Q: How does an antibody grip a surface where acidic side chains lie among basic and hydrophobic ones? That is the problem at this site on the protein with UniProt accession O58714.

The target sequence: MRVDLNSDLGESFGRYKLGLDEEVMKYITSANVACGWHAGDPLVMRKTVRLAKENDVQVGAHPGYPDLMGFGRRYMKLTPEEARNYILYQVGALYAFAKAEGLELQHVKPHGALYNAMVKEEDLARAVIEGILDFDKDLILVTLSNSRVADIAEEMGLKVAHEVFADRAYNPDGTLVPRGRPGAVIEDKEEIAERVISMVKDGGIRAINGEWVDLKVDTICVHGDNPKAVEITSYIRKVLEEEGVKIVPMKEFI

The starting antibody Fv, our first template: VH: EVQLLESGGGLVQPGGSLRLSCAASGFTFSDYAMSWVRQAPGKGLEWVSSISGRGGKTYYADSVKGRFTISRDNSKNTLYLQMNSLRAEDTAVYYCAKDLRYYPSGDFDYWGQGTTVTVSS VL: QAVLTQPASLSASPGASASLTCTLRSGINVGTYEIYWYQQKPGSPPQYLLRYKSDSDKQQGSGVPSRFSGSKDASANAGILLISGLQSEDEADYYCMIWYSYAWVFGGGTKLTVL

Structure prediction before any mutation:
Amino acid sequence: MRVDLNSDLGESFGRYKLGLDEEVMKYITSANVACGWHAGDPLVMRKTVRLAKENDVQVGAHPGYPDLMGFGRRYMKLTPEEARNYILYQVGALYAFAKAEGLELQHVKPHGALYNAMVKEEDLARAVIEGILDFDKDLILVTLSNSRVADIAEEMGLKVAHEVFADRAYNPDGTLVPRGRPGAVIEDKEEIAERVISMVKDGGIRAINGEWVDLKVDTICVHGDNPKAVEITSYIRKVLEEEGVKIVPMKEFI
Amino acid sequence: EVQLLESGGGLVQPGGSLRLSCAASGFTFSDYAMSWVRQAPGKGLEWVSSISGRGGKTYYADSVKGRFTISRDNSKNTLYLQMNSLRAEDTAVYYCAKDLRYYPSGDFDYWGQGTTVTVSS
Amino acid sequence: QAVLTQPASLSASPGASASLTCTLRSGINVGTYEIYWYQQKPGSPPQYLLRYKSDSDKQQGSGVPSRFSGSKDASANAGILLISGLQSEDEADYYCMIWYSYAWVFGGGTKLTVL
């Protein structure tokens, strides 16, 4: 058994510092590097790519809505042409820093409201996928496990990594329970460990209402926002290794 | 070949205690959830308790909550059921069952032969 | 009212088909549940047969003949175990089971007689 661990990084910008990138980088296999639209800036982007290189972590673009003040978490209606070119621009911008460090990009993971909107809007999902394909057909799209987005990407010839969340409750239809609802976020590290083992070994989890949800598991989203998040991330890695799961970059098996 | 062997049944007075064991072989024990299911004489099946592969998640039927404790020792490939405050209605054959999944799922693909618990004065 | 209801007995002839029902209580929709089926012969432990949620989400137990199959009757709010080509060894008690209200719940069982 093998799985990728991914985390959102490079979210600092200007004088503001966000996250514990140096600490979390020790435990992950794939870095989703902010592209300067929802977070990050050119100096942060270069620094984050270099940090990933130093830690032997694969680099991917983390493009989002052009919404720095909202951290890309507010829905923005885009035309298909806008969505396609916003993705192409942001992926290309991060690629410039990857190339400057002698690296290639492994993947693209959309950020925040864009990630969620693609699950609901097929025309948006197609436009985002087209933007990725315009850049490089060998990139891997990271998207919600067993989503319609994953199916569309495969139909269009784009590689897909199915992403799961051990710290989030699922609806029976495989979508995530919105943050802010009772039970939507799991914070206990032992409960998170049981969930992540079930996701990897059983290919699924119990939804918030008790129904079984089948999940394809290529990558697990982990966090580095604060010391507790880094501790949980370290624990997830430890537990998976103890259970005989190999933690390797998604490119080795996708 | 998968094998499950229950032991520890017997005659006990109401209010007494027993500890059931289930020795497992033929599979990687820690990869699978385990369950106890009981059957009273001449009656149907009743689920009692389930435990995940590491033992980090447990479930109990309402009829046994607070009285029974499921546990496992993965170094000994053994499942346990500690039964306290026994009642006449706990009289049954107790089966050990292997799940197909790490997390309790109800796919009980292998069952032991059972061990009999009789609770009477 | 019981969560799952099964007929106490059913008889069928060798070579015929038997259709065993597992009816869910009013207010519980069979369409959203995985229905598990077990066989128990006299003096033996139960044996897992299959689970059925839909034609695309089902699982046959190891070594269970294909003449055993699962389905649902939405109009009757019931899970169905179909046994085709009945053989004398199919004479047994049959139980359905679901996950309901944070517990595994068995039906009362159906005694199948093959005459």

A: It has to satisfy charged groups as it covers the nonpolar patches. Initially, heavy-chain Tyr102 and Ser52 hydrogen-bond to target Glu194, heavy-chain Asp31 pairs with target Lys201, and heavy-chain Arg54 lies across target Ile197, Val239 and Glu243. Numbering is sequential along each chain. The structures and binding effects here may be plausible, but all are computed, not measured.

Q: What comes of tyrosine in place of heavy-chain Asp107, histidine in place of light-chain Tyr100 and arginine in place of light-chain Ser101?

A: The candidate ranks about level, so the template stays. None of these positions holds a steady target contact before or after, although heavy-chain Tyr102 gains one with target Ser198.

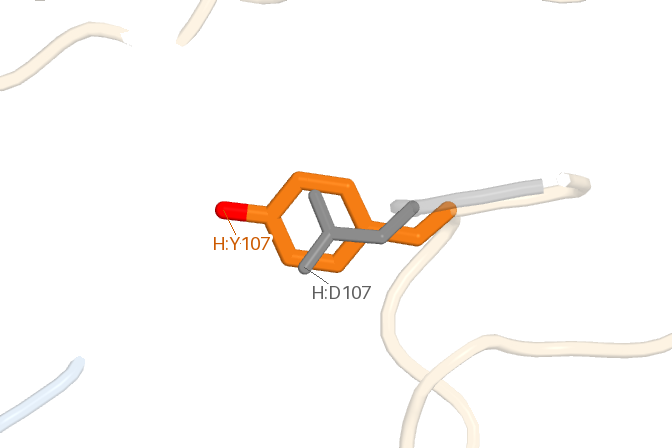
Tyrosine (orange) in place of heavy-chain Asp107 (gray), with target residues, otherwise blue, too distant to draw. In every panel, a dashed line is a polar contact in that particular model; only those that persist from model to model count as bonds in the text.

Q: And serine in place of light-chain Thr32, with histidine in place of light-chain Tyr100?

A: Predicted affinity is essentially unchanged, and neither edit is kept. Both small hydroxyl side chains only graze target Glu211. A salt bridge from heavy-chain Arg54 to target Glu242 is among the contacts gained elsewhere, to no evident benefit.

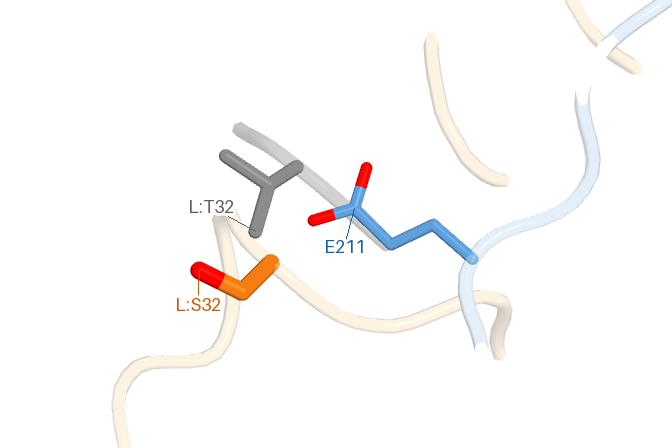
Serine in place of light-chain Thr32, beside target Glu211.

Q: What about tyrosine in place of heavy-chain Lys57, again with histidine in place of light-chain Tyr100?

A: This comes out slightly ahead in the prediction and becomes the template. The lysine hardly reaches target Glu194, whereas the ring rests against both Glu191 and Glu194. The backbone of heavy-chain Gly56 also gains a hydrogen bond to that Glu194. Broader coverage of the helix may help, but the two edits arrive together.

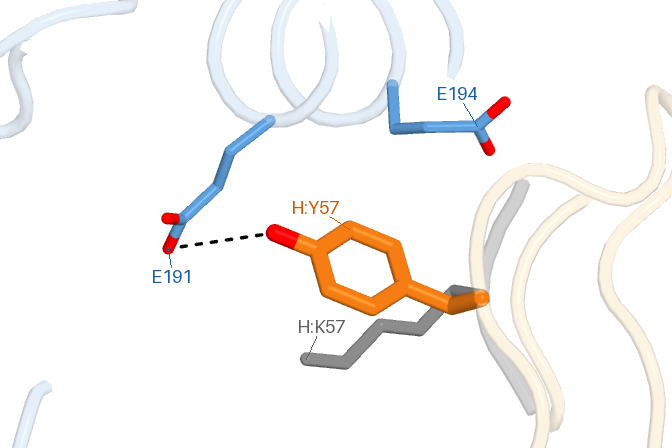
Tyrosine in place of heavy-chain Lys57, with target Glu191 and Glu194.

Q: Suppose there is lysine in place of heavy-chain Tyr57 and alanine in place of heavy-chain Asp107?

A: It ranks slightly lower and is dropped. Lysine merely brushes the glutamates that the ring covers, and heavy-chain Arg54 loses its close fit against target Glu243. Position 107 has no steady contact either way, yet either edit could be responsible.

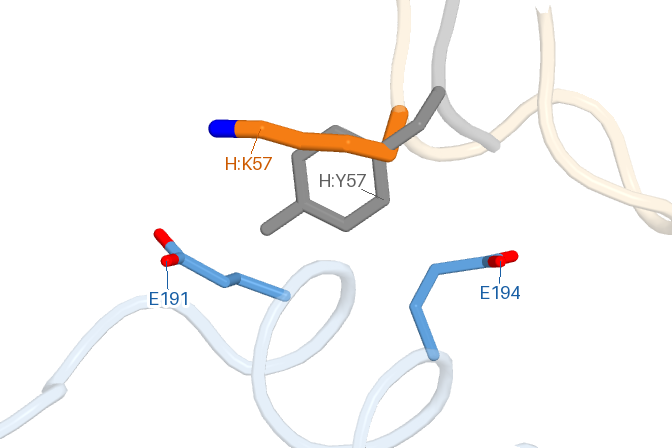
Lysine in place of heavy-chain Tyr57, with target Glu191 and Glu194.

Q: How about tyrosine in place of heavy-chain Arg54, arginine in place of heavy-chain Tyr57 and tyrosine in place of light-chain Thr32?

A: The modelled interface deteriorates sharply, and the template stands. In the template, Arg54 covers target Ile197 and Val239 while forming salt bridges with Glu242 and Glu243. Tyrosine cannot supply that charge, a plausible cause. However, the candidate cannot be placed reliably on the target, so its contacts are unknown and no edit can be singled out.

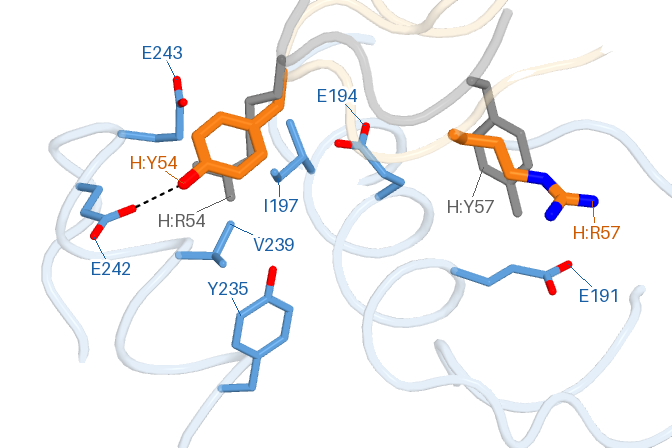
Tyrosine in place of heavy-chain Arg54 and arginine in place of heavy-chain Tyr57, with target residues including Glu194, Ile197, Glu242 and Glu243.

Q: Within the heavy chain, what of aspartate in place of Arg101, tryptophan in place of Tyr102 and glutamine in place of Ser105?

A: Together they are expected to reduce affinity greatly, and are discarded. In the template, Arg101 lies against target Asp202 and Trp212, Tyr102 fits among target Glu194, Ile197, Ser198 and Lys201, and Ser105 skims target Arg206. No dependable arrangement emerges for the candidate. Aspartate might be repelled by Asp202, and tryptophan is bulkier and lacks tyrosine's hydroxyl.

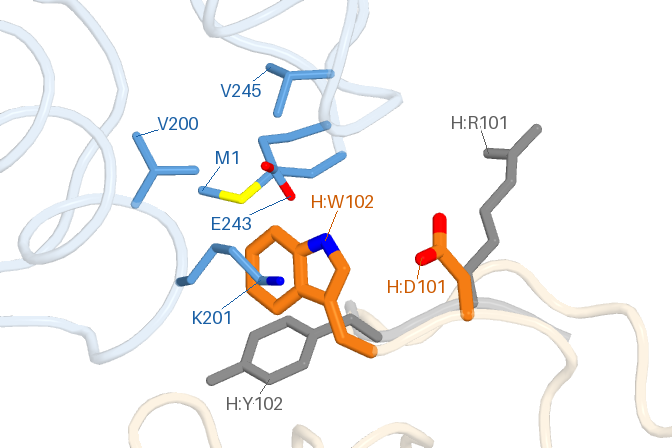
Tryptophan in place of heavy-chain Tyr102 and aspartate in place of heavy-chain Arg101, with the template overlaid on the candidate's pose near target Val200, Lys201 and Glu243.

Q: What does lysine in place of heavy-chain Tyr57 do alone?

A: The ranking hardly moves, and the template keeps tyrosine. The ring's contacts give way to a glancing one with target Glu194, while heavy-chain Tyr103 picks up target Ser198. Any advantage of the ring therefore seems marginal.

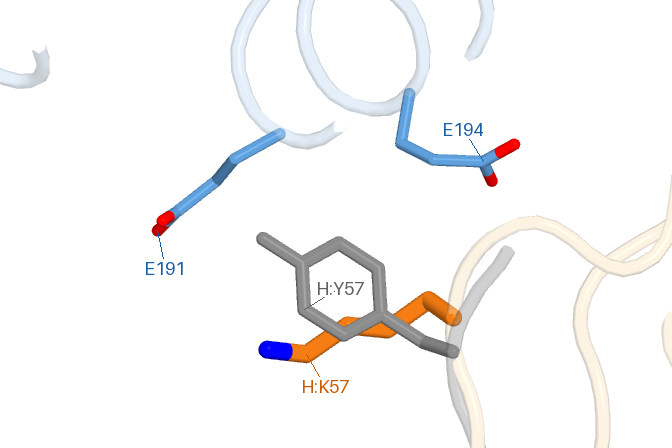
Lysine in place of heavy-chain Tyr57, near target Glu191 and Glu194.

Q: And that same edit with histidine in place of heavy-chain Ser35 and tryptophan in place of heavy-chain Asp107?

A: This candidate ranks higher, and all three edits enter the template. Lys57 again just grazes target Glu194, and heavy-chain Tyr103 trades target Arg206 for Ser198. Since lysine alone is neutral, the gain probably involves His35, Trp107 or both. Neither position contacts the target steadily before or after, so an effect on loop shape is only a guess.

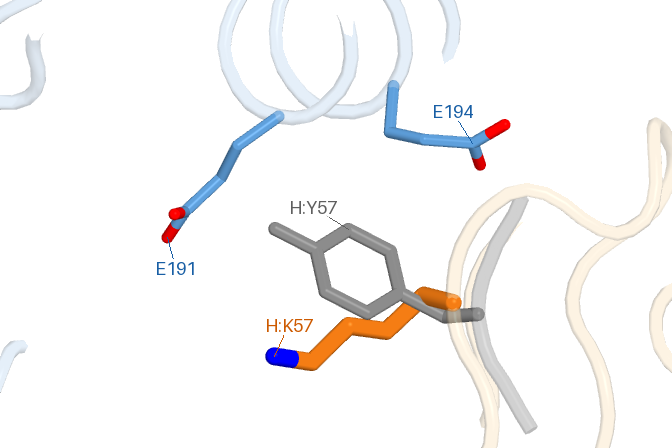
Lysine in place of heavy-chain Tyr57, shown with target Glu191 and Glu194.

Q: What follows from tyrosine in place of heavy-chain Trp107, tyrosine in place of light-chain Lys53 and serine in place of light-chain Tyr102?

A: It comes out far behind in the prediction and is not kept. The salt bridge from Lys53 to target Glu211 disappears, and the antibody sits differently, with Tyr53 near target Met1, Tyr107 near target Arg2 and Ser102 hydrogen-bonded to target Glu241. The lost charge pair may help orient the light chain, though that edit is not isolated.

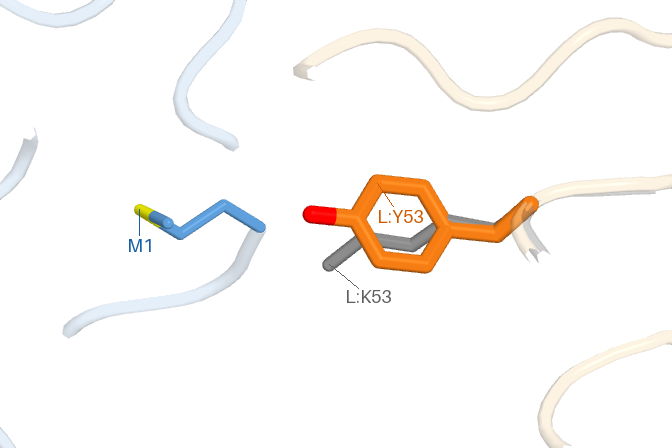
Tyrosine in place of light-chain Lys53, with the template overlaid on the candidate's pose near target Met1.

Q: What if tyrosine in place of heavy-chain Trp107 comes with asparagine in place of light-chain Thr32 and aspartate in place of light-chain Tyr102?

A: The modelled interface improves, making this the template. Position 107 still lacks a steady contact, Asn32 skims target Glu211 as threonine does, and Asp102 gives up a faint contact with target Ile208. These contacts do not explain the gain.

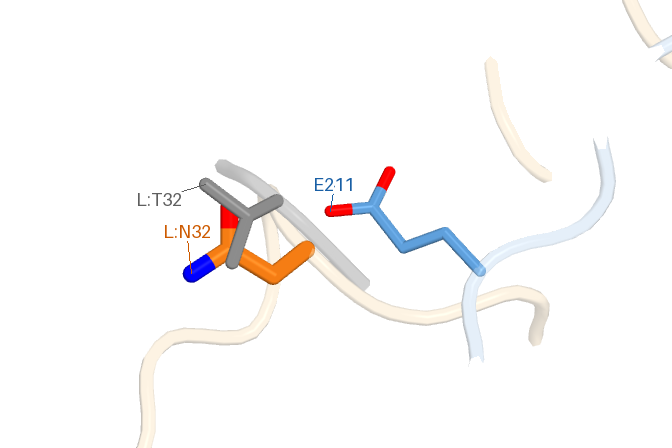
Asparagine in place of light-chain Thr32, beside target Glu211.

Q: How do arginine in place of heavy-chain Lys57 and threonine in place of light-chain Asn32 fare?

A: They finish about even in the prediction, leaving the template alone. Arginine forms a salt bridge with target Glu191 and leans on Glu194, and threonine settles more closely against target Glu211. Meanwhile heavy-chain Pro104 loses its backbone hydrogen bond to target Arg206, which may offset those gains.

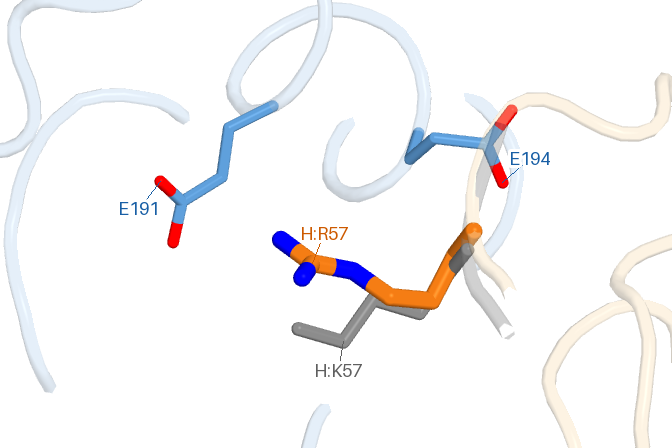
Arginine in place of heavy-chain Lys57, with target Glu191 and Glu194.

Q: What about arginine in place of heavy-chain Ser30, tyrosine in place of heavy-chain Gly56 and arginine in place of light-chain Glu34?

A: The candidate ranks far lower and is set aside. Contacts do appear: Arg30 pairs with target Glu243, Arg34 pairs with target Asp214 and meets Trp212, and Tyr56 hydrogen-bonds to target Glu190. But the glycine's backbone bond to target Glu194 goes, heavy-chain Arg101 leaves target Trp212, and heavy-chain Tyr102 leaves target Lys201. The larger side chains may gain the rim at the centre's expense.

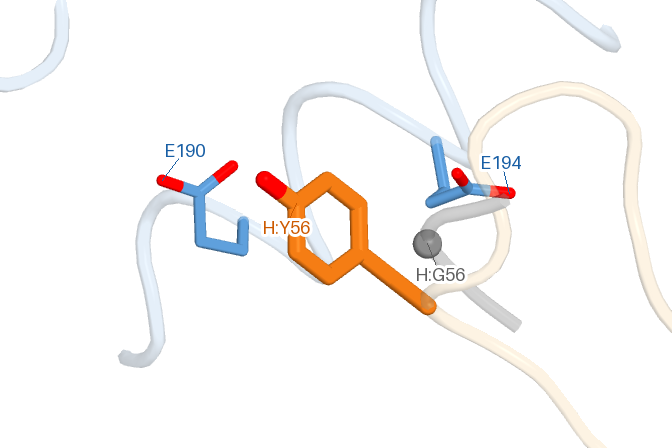
Tyrosine in place of heavy-chain Gly56, with target Glu190 and Glu194.

Q: And tryptophan in place of heavy-chain Tyr107, with threonine in place of light-chain Asn32?

A: That pair is expected to reduce affinity slightly, so the template holds. Position 32 still grazes target Glu211, and position 107 still has no steady partner, leaving the small loss unexplained.

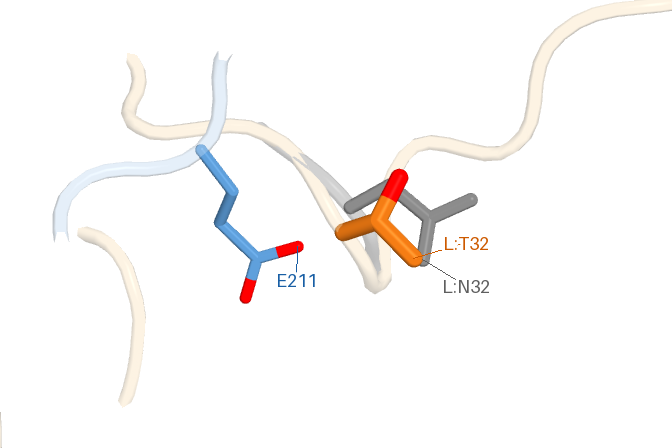
Threonine in place of light-chain Asn32, beside target Glu211.

Q: What does glutamate in place of light-chain Asp102 do?

A: The prediction is much the same, and aspartate stays. Neither acid engages the target steadily, so the extra length seems to matter little.

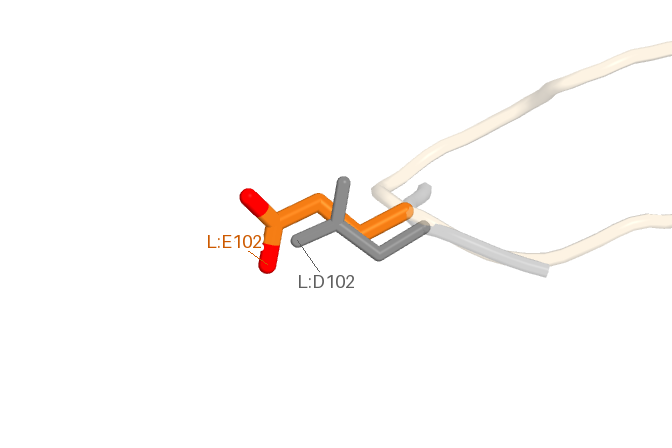
Glutamate in place of light-chain Asp102, with no target residue close enough to draw.

Q: Which design is best overall?

A: The current template, which ranks far higher than the start and has a confidently predicted interface. It carries heavy-chain His35 and Tyr107 with light-chain Asn32, His100 and Asp102.

Its sequence: VH: EVQLLESGGGLVQPGGSLRLSCAASGFTFSDYAMHWVRQAPGKGLEWVSSISGRGGKTYYADSVKGRFTISRDNSKNTLYLQMNSLRAEDTAVYYCAKDLRYYPSGYFDYWGQGTTVTVSS VL: QAVLTQPASLSASPGASASLTCTLRSGINVGNYEIYWYQQKPGSPPQYLLRYKSDSDKQQGSGVPSRFSGSKDASANAGILLISGLQSEDEADYYCMIWHSDAWVFGGGTKLTVL

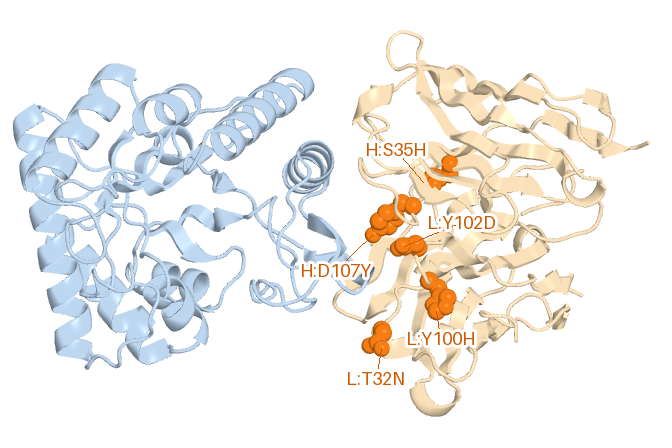
The final complex, with the target pale blue, the binder pale orange and side chains that differ from the start as orange spheres.

Q: So what does this target want from a binder?

A: The predictions favor keeping the heavy-chain core. That means a tyrosine at 102 to lie along the target helix and bond to Glu194, with the backbones of Tyr102 and Tyr103 bonding to target Asp202. It also means long, positive side chains: Arg54 for target Ile197, Val239, Glu242 and Glu243, and Arg101 for target Asp202 and Trp212. Small heavy-chain Ser52 and Gly56 bond to target Glu194, while heavy-chain Asp31 and light-chain Lys53 complement target Lys201 and Glu211.

Heavy-chain position 57 tolerates lysine, tyrosine or arginine. The clearer predicted gains come from combinations with little direct target contact, which include heavy-chain His35 and an aromatic residue at 107. The predictions disfavor combinations that replace the core arginines, the central tyrosine or light-chain Lys53, or that crowd the rim with bulky residues, even when new salt bridges form.